Mutating a minibinder against a family 2 glycosyl hydrolase

The target, a family 2 glycosyl hydrolase: MRLPLKPVAQGGERIAEREITETTELCLPSGKLNPAAVGWTRTALHRTGLAGWGRNKRFEYWSIVTPTSIVTMNISHHDYRANVSVTYLDRATYGEIVQGGNTWLPGHGGMRDETNREPMESSRKDVLVRMTPRGVNTVLHAESPRISVDLRIIGEPDHESMGVVVPWSERAFQYTKKDNCLRAQGVVIVDGVTHRIEPDESYAVHDRGRGRWPYFTFWNWGAGNGLSADGREIGLQFGGKWTDGTPSTENWLRVDGRLHKISSHLDWRYDPTQWLRPWTLTGPGVEVTFTPEHHTRHLFDRWIVKSRGDTCFGHYAGRITLESGEVVEFANVFGHVEEVERRW

The starting minibinder, 93 residues: GTTVTIEDVPDDVAELFDRFVAVAKAAGATGIRARARRLPDGKTFRLAFAYPNGDEELLLVFEKAEDSDEPVVVANLPIENEEDQELADEAFR

Predicted starting complex, target first:
Amino acid sequence: MRLPLKPVAQGGERIAEREITETTELCLPSGKLNPAAVGWTRTALHRTGLAGWGRNKRFEYWSIVTPTSIVTMNISHHDYRANVSVTYLDRATYGEIVQGGNTWLPGHGGMRDETNREPMESSRKDVLVRMTPRGVNTVLHAESPRISVDLRIIGEPDHESMGVVVPWSERAFQYTKKDNCLRAQGVVIVDGVTHRIEPDESYAVHDRGRGRWPYFTFWNWGAGNGLSADGREIGLQFGGKWTDGTPSTENWLRVDGRLHKISSHLDWRYDPTQWLRPWTLTGPGVEVTFTPEHHTRHLFDRWIVKSRGDTCFGHYAGRITLESGEVVEFANVFGHVEEVERRW
Amino acid sequence: GTTVTIEDVPDDVAELFDRFVAVAKAAGATGIRARARRLPDGKTFRLAFAYPNGDEELLLVFEKAEDSDEPVVVANLPIENEEDQELADEAFR
């Protein structure tokens, strides 16, 4: 039995992070991590070409939340495995529908290393997911037996979002780009029932990654969209565990369209035997509580290859102090938190 | 060099094995060590692969049950220490 390589227990610590403002290569020509790539960005500035075959991880994940529904779409490619999925969660009943599957030993699979704005498509049997950039917008399309999606994600020319590179070694690293507070318009059909989605009632989150992970990884992620106490639009983005002890965090706050990086590892406290008890996230300038309303678990287990995810949906409340000294307070921001364990 | 061995497997397993070798070569892998065989339970076939990836060596292992249409990946890791080498040796045994 392979034990976890390194449990990380450190949080609540301020660190120095480097903002990257110029186009930068993720990898050296050798395929090893480029030291100059370590840092964070306000826009997509990393060129994310990967080298080698067998350990590369690529994914594109969208989550769209409305008052009644949570719709997710995923395309991923791990060299020897591609996955495609579309899911629907009813917010009144928490009934969940999952459509998708794996393709083993895929070719290129319609998923590129580079994260420039190029179309991506993946399919498996009767499930297809397509993500098509259209100017500042993105068109999301899915076909499956129980769920169809035709959505336009509305962008803006100067919309900021965080890119960040988390280094574990020359050969293990993750580029991720986290986006939030996007709006969606279109139609989702679930078991023949039409759900019309409008921009003023929806929020979309985008998470994309390119990298190579240690065999054992363990992380927290949280995201939420809503309004501050004084009525400004805010987007919450928190990460933890696998970033602790590295020179990088995945923490930032959107306020009125502007990205405010949070350069502190956060202390995540929660009870994994009672997922629905409140979670707290604390650190320099961060005092946040998440109150769960629903918990779901997804497990993929194949001998020594394992992925467990525990996700809670609910509401954030708390306060964050910006670098300017301004305090942003919020009390009812819908979103999620998760704990994930991976062995691959 | 490169060693590819296939023994006592049905045609569908042989085809899967050959497809892996082809995909890995197309991705630039050289020096592939690969073996496909029936396991002692008589019902499971193992496809084990070890190959260079940059300055490291990777182990990738699939298993396919006789009555299943799909393989499953059962190991994918860099060979970095003695424990990993023992796992690799077991996979090729």
């Amino acid at each position: 039995m392979r034990l976890p390589l390194k449990p990380v227990a450190q949080g609540g610590e301020r660190i120095a992070e480097r903002e990257i403002t110029e186009t930068t290569e993720l990898c050296l020509p050798s395929g090893k991590l480029n030291p100059a790539a370590v840092g964070w960005t306000r826009t997509a500035l990393h060129r994310t070409g990967l080298a080698g075959w067998g350990r590369n991880k690529r994914f594109e994940y969208w989550s769209i939340v409305t008052p009644t529904s949570i719709v997710t779409m995923n395309i991923s490619h791990h060299d020897y495995r591609a996955n495609v999925s579309v899911t629907y969660l009813d917010r009144a009943t928490y009934g969940e529908i999952v459509q998708g599957g794996n393709t083993w030993l895929p070719g290129h699979g319609g998923m590129r290393d580079e994260t420039n704005r190029e179309p991506m498509e993946s399919s498996r049997k009767d499930v297809l997911v397509r993500m098509t950039p259209r100017g500042v917008n993105t068109v999301l399309h899915a076909e499956s037996p129980r769920i169809s999606v035709d959505l336009r994600i509305i962008g803006e020319p100067d919309h900021e979002s965080m890119g960040v590179v988390v280094p574990w070694s020359e050969r293990a690293f993750q580029y991720t780009k986290k986006d939030n507070c996007l709006r969606a318009q279109g139609v989702v059909i679930v078991d023949g029932v039409t759900h019309r989605i409008e921009p003023d009632e929806s929020y979309a989150v985008h998470d994309r990654g390119r990298g190579r992970w240690p065999y054992f990884t363990f992380w927290n992620w949280g995201a939420g969209n809503g309004l501050s106490a004084d009525g400004r639009e805010i987007g919450l983005q928190f990460g933890g565990k696998w970033t602790d002890g590295t020179p990088s965090t995945e923490n930032w706050l959107r306020v009125d369209g502007r990205l405010h990086k949070i350069s502190s590892h956060l202390d995540w406290r929660y009870d994994p035997t009672q997922w629905l008890r409140p979670w707290t996230l604390t650190g320099p300038g961060v005092e946040v509580t998440f109150t769960p309303e629903h918990h779901t678990r997804h497990l993929f287990d194949r001998w020594i290859v394992k992925s467990r995810g525990d996700t809670c949906f609910g509401h954030y409340a708390g306060r964050i102090t910006l670098e300017s000294g301004e305090v942003v307070e919020f009390a009812n921001v819908f979103g999620h938190v998760e704990e994930v364990e991976r062995r691959w | 060099g490169t060693t590819v061995t296939i023994e006592d497997v049905p045609d569908d397993v042989a085809e899967l094995f050959d497809r892996f070798v082809a995909v890995a070569k197309a991705a630039g892998a050289t020096g592939i060590r690969a073996r496909a065989r029936r396991l002692p339970d008589g019902k499971t076939f193992r496809l084990a692969f070890a190959y260079p990836n940059g300055d490291e060596e990777l182990l990738l292992v699939f298993e396919k049950a006789e009555d299943s249409d799909e393989p499953v990946v059962v190991a994918n890791l860099p060979i970095e220490n003695e424990e990993d080498q023992e796992l690799a040796d077991e996979a090729f045994r």

The site on the target combines aromatic and aliphatic side chains (Trp53, Tyr80, Trp104, Leu105, Trp303, Ile304), an accessible loop backbone from Trp53 to Arg55, and basic residues such as Lys32, Arg124 and Arg171. The binder meets it mainly with helix 1 and strands 3 to 5. All structures and binding effects here are computed, with no experimental measurement behind them. Mutated residues are always the binder's, and their contact partners are the target's.

1. Val74 to Met and Asn76 to Phe, both in strand 5. Val74 rests on Trp303, while Asn76 hydrogen-bonds to the target's Gly54 backbone, Arg55 and Tyr80. Under these mutations, predicted binding is far worse. Met74 turns to Tyr80 and Trp104, and Phe76 lies against the Trp53 loop and Tyr80, keeping only its backbone hydrogen bond to Arg55. A phenyl ring cannot replace the amide's hydrogen bonds, a likely cost, though Met74 may contribute.

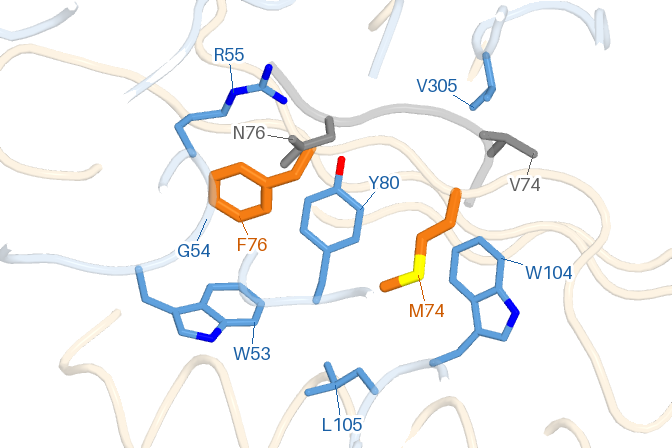
Asn76 to Phe and Val74 to Met near target Arg55, Tyr80 and Trp104, with old side chains gray, new ones orange and target residues blue. In every panel, a dashed line is a polar contact in that particular model; the description keeps to bonds found in a majority of the models.

2. Val74 to Ile and Glu80 to Thr. Val74 touches Trp303, and loop residue Glu80 has no lasting partner. For this variant, binding is expected to deteriorate. Ile74 still touches Trp303 and Thr80 stays off the target, so the contacts do not explain the drop.

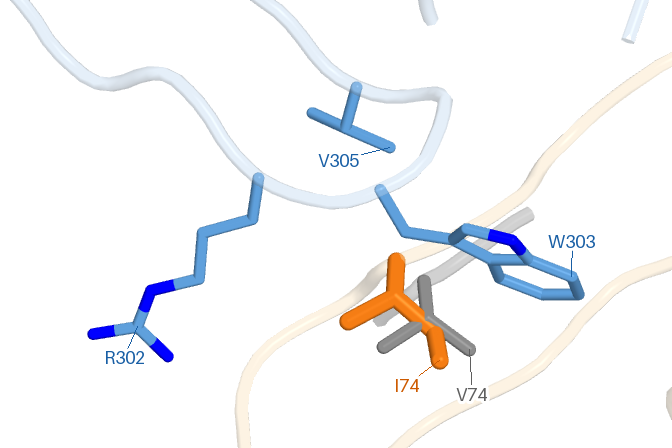
Val74 to Ile beside target Arg302, Trp303 and Val305.

3. Phe62 to Ile and Pro71 to Val. Phe62, in strand 4, sits against Tyr80, Trp104 and Leu105, and loop residue Pro71 leans on Trp104. Relative to the running best, the pair makes the modelled interaction far weaker. No reliable bound arrangement emerges. Both rings meet Trp104, so removing them together plausibly undermines that patch.

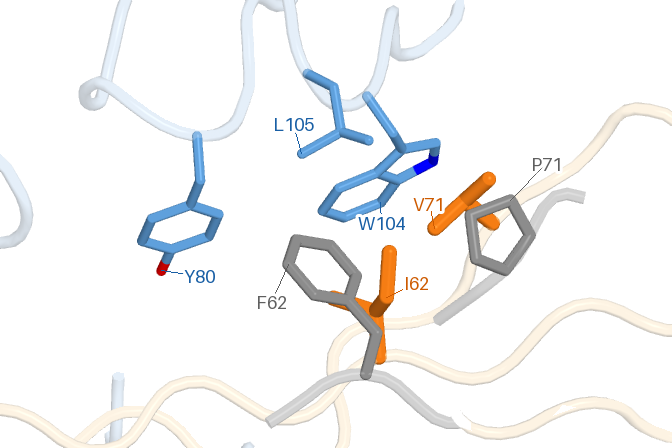
Phe62 to Ile and Pro71 to Val with target Tyr80, Trp104 and Leu105.

4. Leu58 to Ile and Asn76 to Tyr. Leu58, in strand 4, covers the target's Gly54 and Arg55, which Asn76 hydrogen-bonds. The mutations are predicted to give a much looser binder than the running best. Its placement is too uncertain to read contacts from. Tyrosine may be too long to stand in for the amide, and the branching of Ile58 could also disturb the fit.

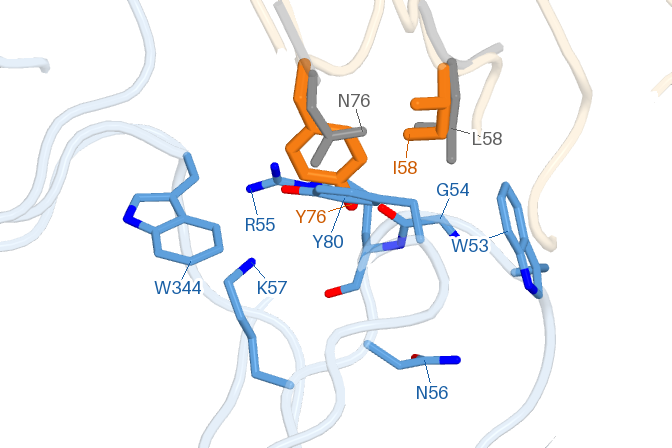
Asn76 to Tyr and Leu58 to Ile, overlaid on the earlier design's pose, near target Gly54, Arg55 and Tyr80.

5. Ala75 to Val and Pro78 to Trp, both in strand 5. Ala75 touches Ile304, and Pro78 only grazes Arg55. Basically, the pair leaves computed binding about where it is. Val75 adds Trp303, and Trp78 lies against Arg55, Arg171 and Arg212. However, the binder's Asp55 and Asp84 lose their salt bridges to Arg171 and Arg2 respectively, perhaps cancelling the gain. The starting design remains the running best.

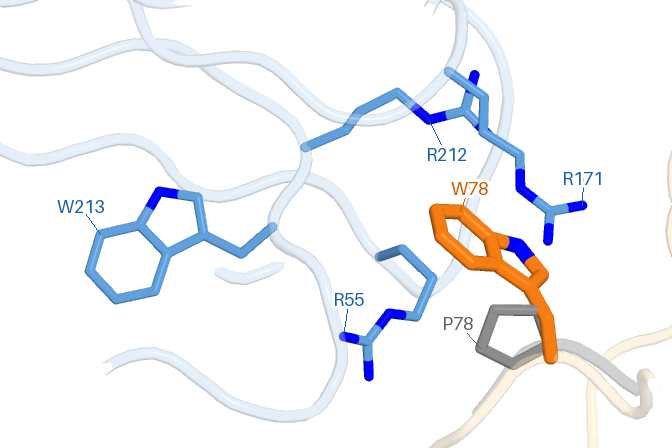
Pro78 to Trp among target Arg55, Arg171 and Arg212.

6. Glu70 to Asp and Val74 to Asp. Loop residue Glu70 forms a salt bridge with Arg124, and Val74 contacts Trp303. Under these mutations, modelled binding is much worse. Asp70 keeps the bridge and touches Trp104, while Asp74 stays against Trp303. I suspect the cost of stripping water from a carboxylate at 74, although the shorter acid at 70 is not ruled out.

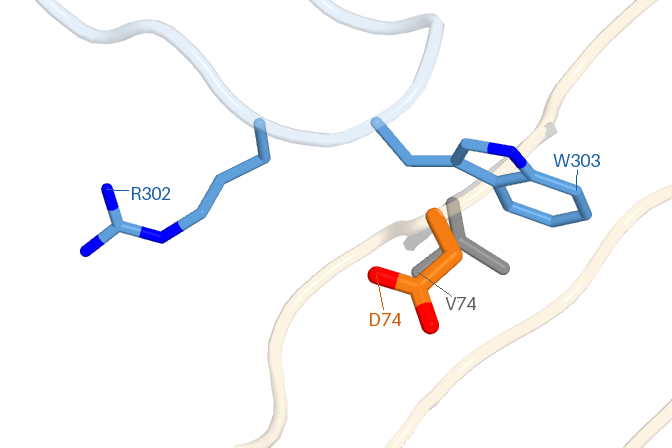
Val74 to Asp next to target Arg302 and Trp303.

7. Phe20 to Tyr and Arg46 to Leu. Phe20, in helix 1, contacts Trp53 and Leu105, while Arg46, in strand 3, has no consistent partner. For this variant, binding is predicted to decline. Tyr20 keeps those contacts and adds Tyr80, and Leu46 stays clear of the target. The contacts offer no obvious cause, though a hydroxyl may be unwelcome in this greasy spot.

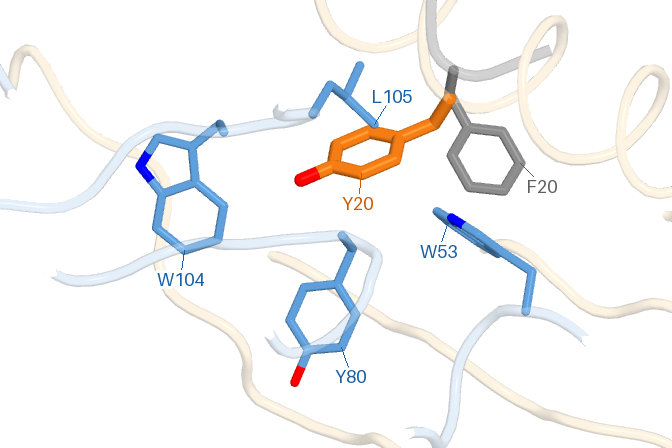
Phe20 to Tyr with target Trp53, Tyr80 and Leu105.

8. Phe62 to Pro and Asp84 to Pro. Phe62 meets Tyr80, Trp104 and Leu105, and Asp84, in helix 2, pairs with Arg2. Relative to the running best, the computed interaction becomes much weaker. The variant finds no convincing position on the target. Proline lacks the backbone NH that strands and helices rely on, so damage to the fold may compound the loss of the aromatic ring.

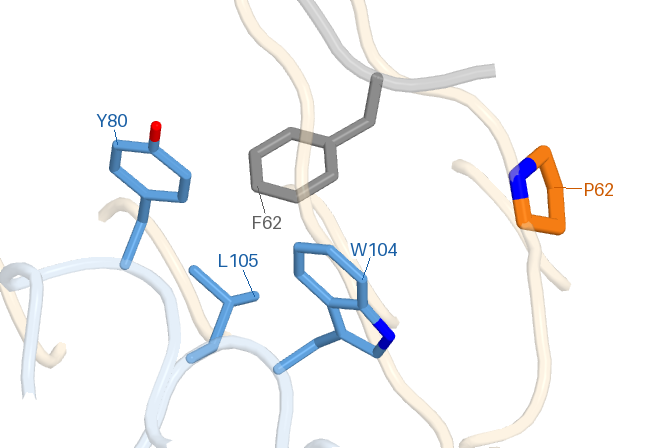
Phe62 to Pro, overlaid on the earlier design's pose, with target Tyr80, Trp104 and Leu105.

9. Leu60 to Trp and Val73 to Leu. Leu60, in strand 4, touches Trp53 and Tyr80, and Val73, in strand 5, touches Tyr80, Trp104 and Val305. The expected result is a far looser binder than the running best. No dependable complex is predicted. Both side chains grow beside Tyr80, which suggests overcrowding.

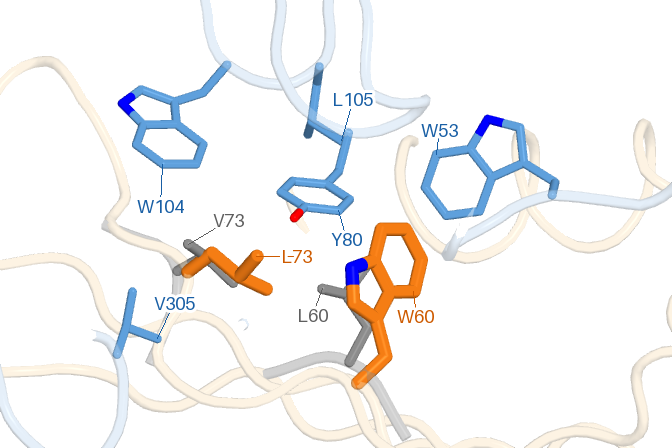
Val73 to Leu and Leu60 to Trp around target Trp53, Tyr80, Trp104 and Val305.

10. Leu60 to Tyr and Glu70 to Ser. Leu60 lies against Trp53 and Tyr80, and Glu70 pairs with Arg124. Basically, this pushes predicted binding sharply downward. The bound geometry is uncertain. An aromatic ring at 60 may again be too bulky, but serine also cannot form a salt bridge, and the effects are not separable.

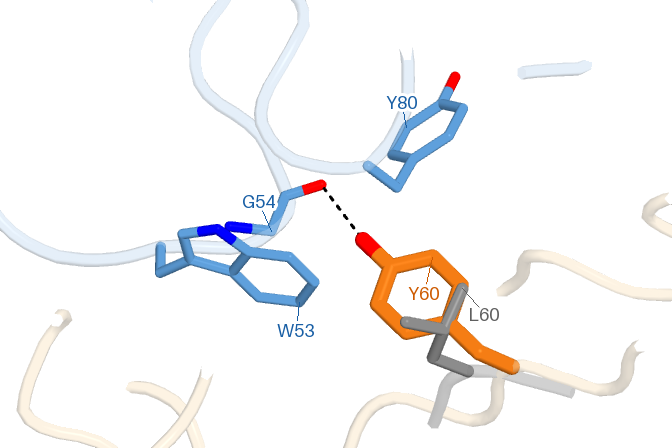
Leu60 to Tyr beside target Trp53, Gly54 and Tyr80.

11. Phe20 to Tyr and Asp84 to Tyr. Phe20 rests on Trp53 and Leu105, and Asp84 bridges to Arg2. Under this pair, computed binding is far worse. There is no trustworthy pose to inspect. The fall exceeds that of trial 7, which shares Tyr20, so Tyr84 may add a penalty of its own.

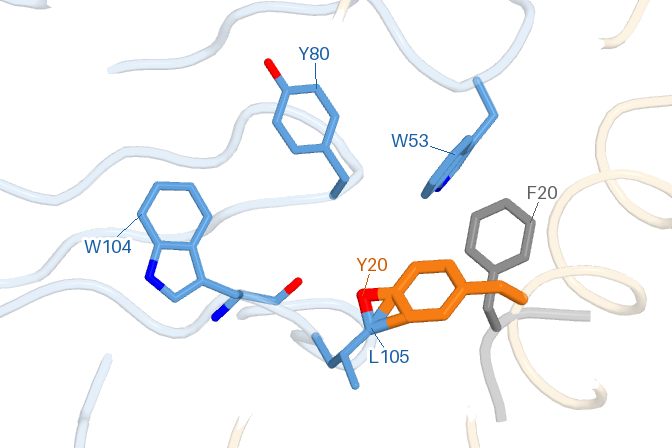
Phe20 to Tyr near target Trp53, Tyr80, Trp104 and Leu105.

12. Gly54 to Leu and Leu77 to Lys. The binder's Gly54 sits in a loop without a steady partner, and Leu77, in strand 5, touches Tyr215. For this variant, binding is predicted to improve greatly, and it becomes the running best. Leu54 reaches Ala51, Gly52 and Arg212, and its backbone hydrogen-bonds to Arg171. Lys77 keeps Tyr215 and adds Ile304. Leucine plausibly covers unused surface and steadies the loop, while lysine's long hydrocarbon stem can still pack, so either may help. The binder's Asp84 loses its salt bridge, which therefore looks dispensable.

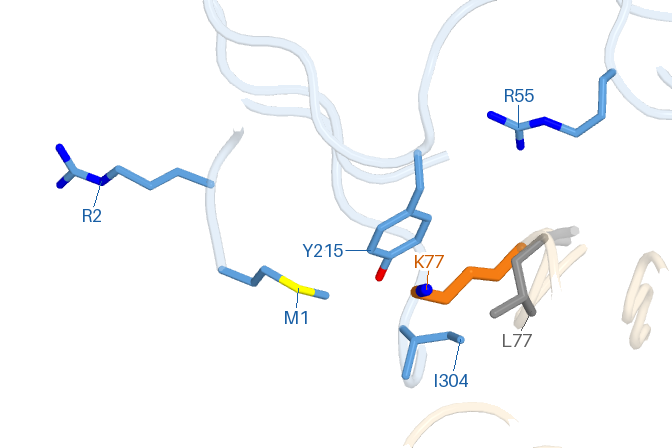
Leu77 to Lys with target Arg2, Arg55, Tyr215 and Ile304.

13. Ala27 to Tyr and Tyr51 to Leu. Ala27, in helix 1, touches Trp53, and Tyr51, in strand 3, hydrogen-bonds to that residue's backbone. Relative to the running best, the modelled interaction is about equally strong, and the pair is not kept. Both new side chains lie against Trp53, so nonpolar contact may compensate for the missing hydrogen bond.

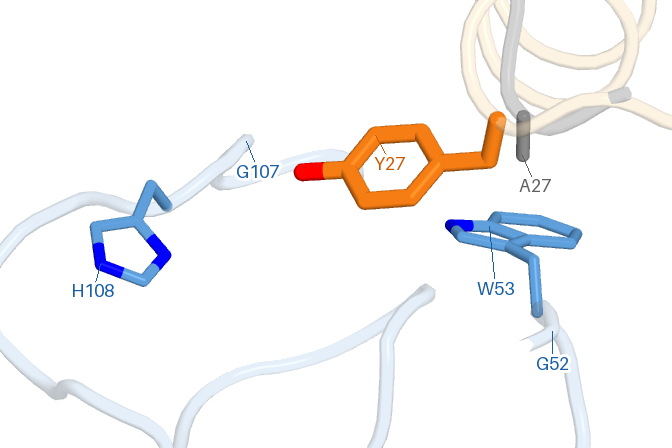
Ala27 to Tyr near target Gly52, Trp53 and His108.

14. Leu54 back to Gly and Val74 to Leu. Leu54 contacts Ala51, Gly52, Arg212 and Arg171. In the running best, Val74 touches Arg302 and Trp303 and makes backbone-to-backbone hydrogen bonds with Ile304 and Val305. The pair is predicted to make a looser binder. Leu74 preserves valine's contacts, whereas the binder's Gly54 loses hold of the target. That points to Leu54 as useful, though a cost from Leu74 remains possible.

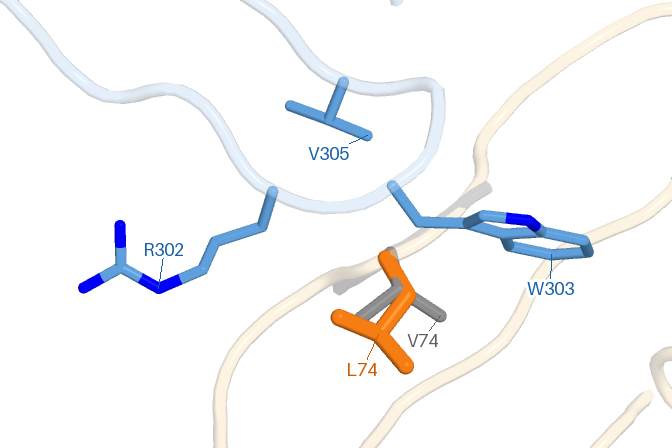
Val74 to Leu beside target Arg302, Trp303 and Val305.

15. Glu56 to Ser and Asn76 to Tyr. Glu56, in strand 4, lies along Arg171, and Asn76 hydrogen-bonds to the target's Gly54, Arg55 and Tyr80. Basically, these mutations push expected binding steeply downward. Ser56 loses Arg171. Tyr76 bonds to the target backbone at Gly54 and Arg55 but no longer to Tyr80, and the binder's Tyr51, Leu54 and Val74 also lose hydrogen bonds. The larger ring may be nudging the interface out of alignment.

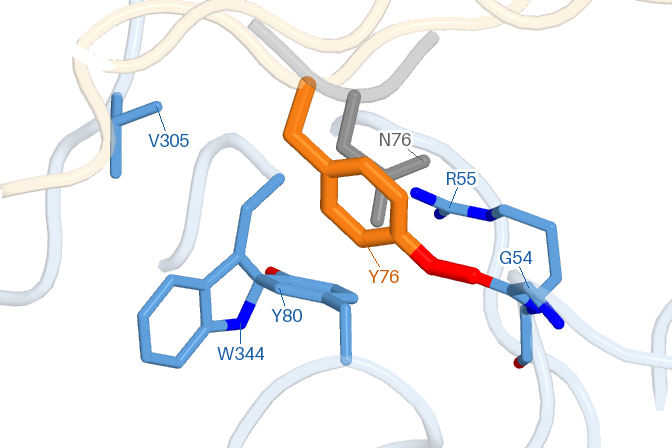
Asn76 to Tyr with target Gly54, Arg55, Tyr80 and Trp344.

16. Val23 to Ala and Tyr51 to Phe. Val23, in helix 1, touches Trp53 and Pro106, and Tyr51 hydrogen-bonds to the Trp53 backbone. Under these mutations, predicted binding is better, and both are kept. Ala23 and Phe51 each contact Trp53. As in trial 13, the hydroxyl seems unnecessary. Slightly smaller neighbours may seat the tryptophan more comfortably, but neither mutation is tested alone.

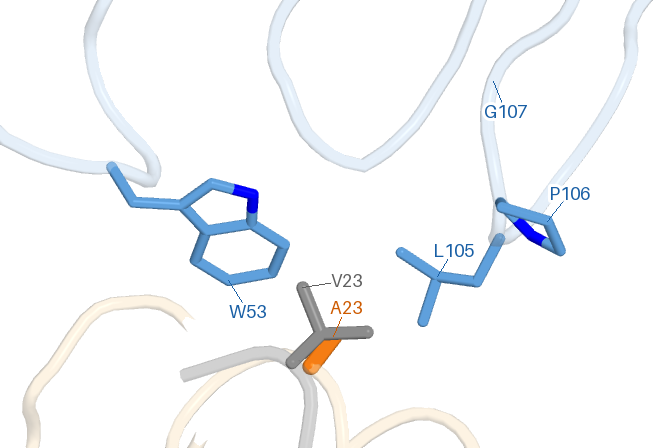
Val23 to Ala near target Trp53, Leu105 and Pro106.

The best design overall carries Val23 to Ala, Tyr51 to Phe, Gly54 to Leu and Leu77 to Lys, and is predicted to bind far better than the start: GTTVTIEDVPDDVAELFDRFVAAAKAAGATGIRARARRLPDGKTFRLAFAFPNLDEELLLVFEKAEDSDEPVVVANKPIENEEDQELADEAFR

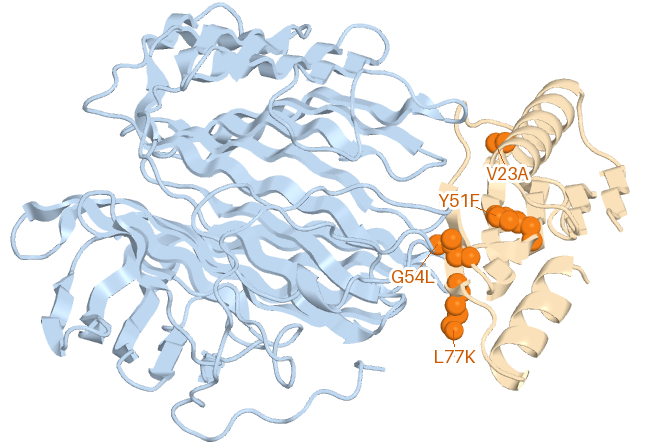
The final complex, with the target pale blue, the binder pale orange and side chains that differ from the start as orange spheres.

For this target, the predictions favor a closely fitted nonpolar face: binder Ala23, Ala27 and Phe51 around Trp53, Phe20 on Leu105, and Leu60, Phe62 and Pro71 across Tyr80 and Trp104. In strand 5 they favor a compact hydrogen-bonding amide at 76, valine at 74 against Trp303, and a long side chain such as Lys77 reaching Tyr215 and Ile304. Around that core, they favor leucine at binder position 54 and retain acids at 55, 56 and 70 facing the target's basic residues.

Since every mutation comes paired, the warnings are tentative. The predictions disfavor aromatics at binder positions 60 and 76, tyrosine at 20, losing the ring at 62, replacing Val74 (especially with Asp or Met), and new prolines within strands or helices.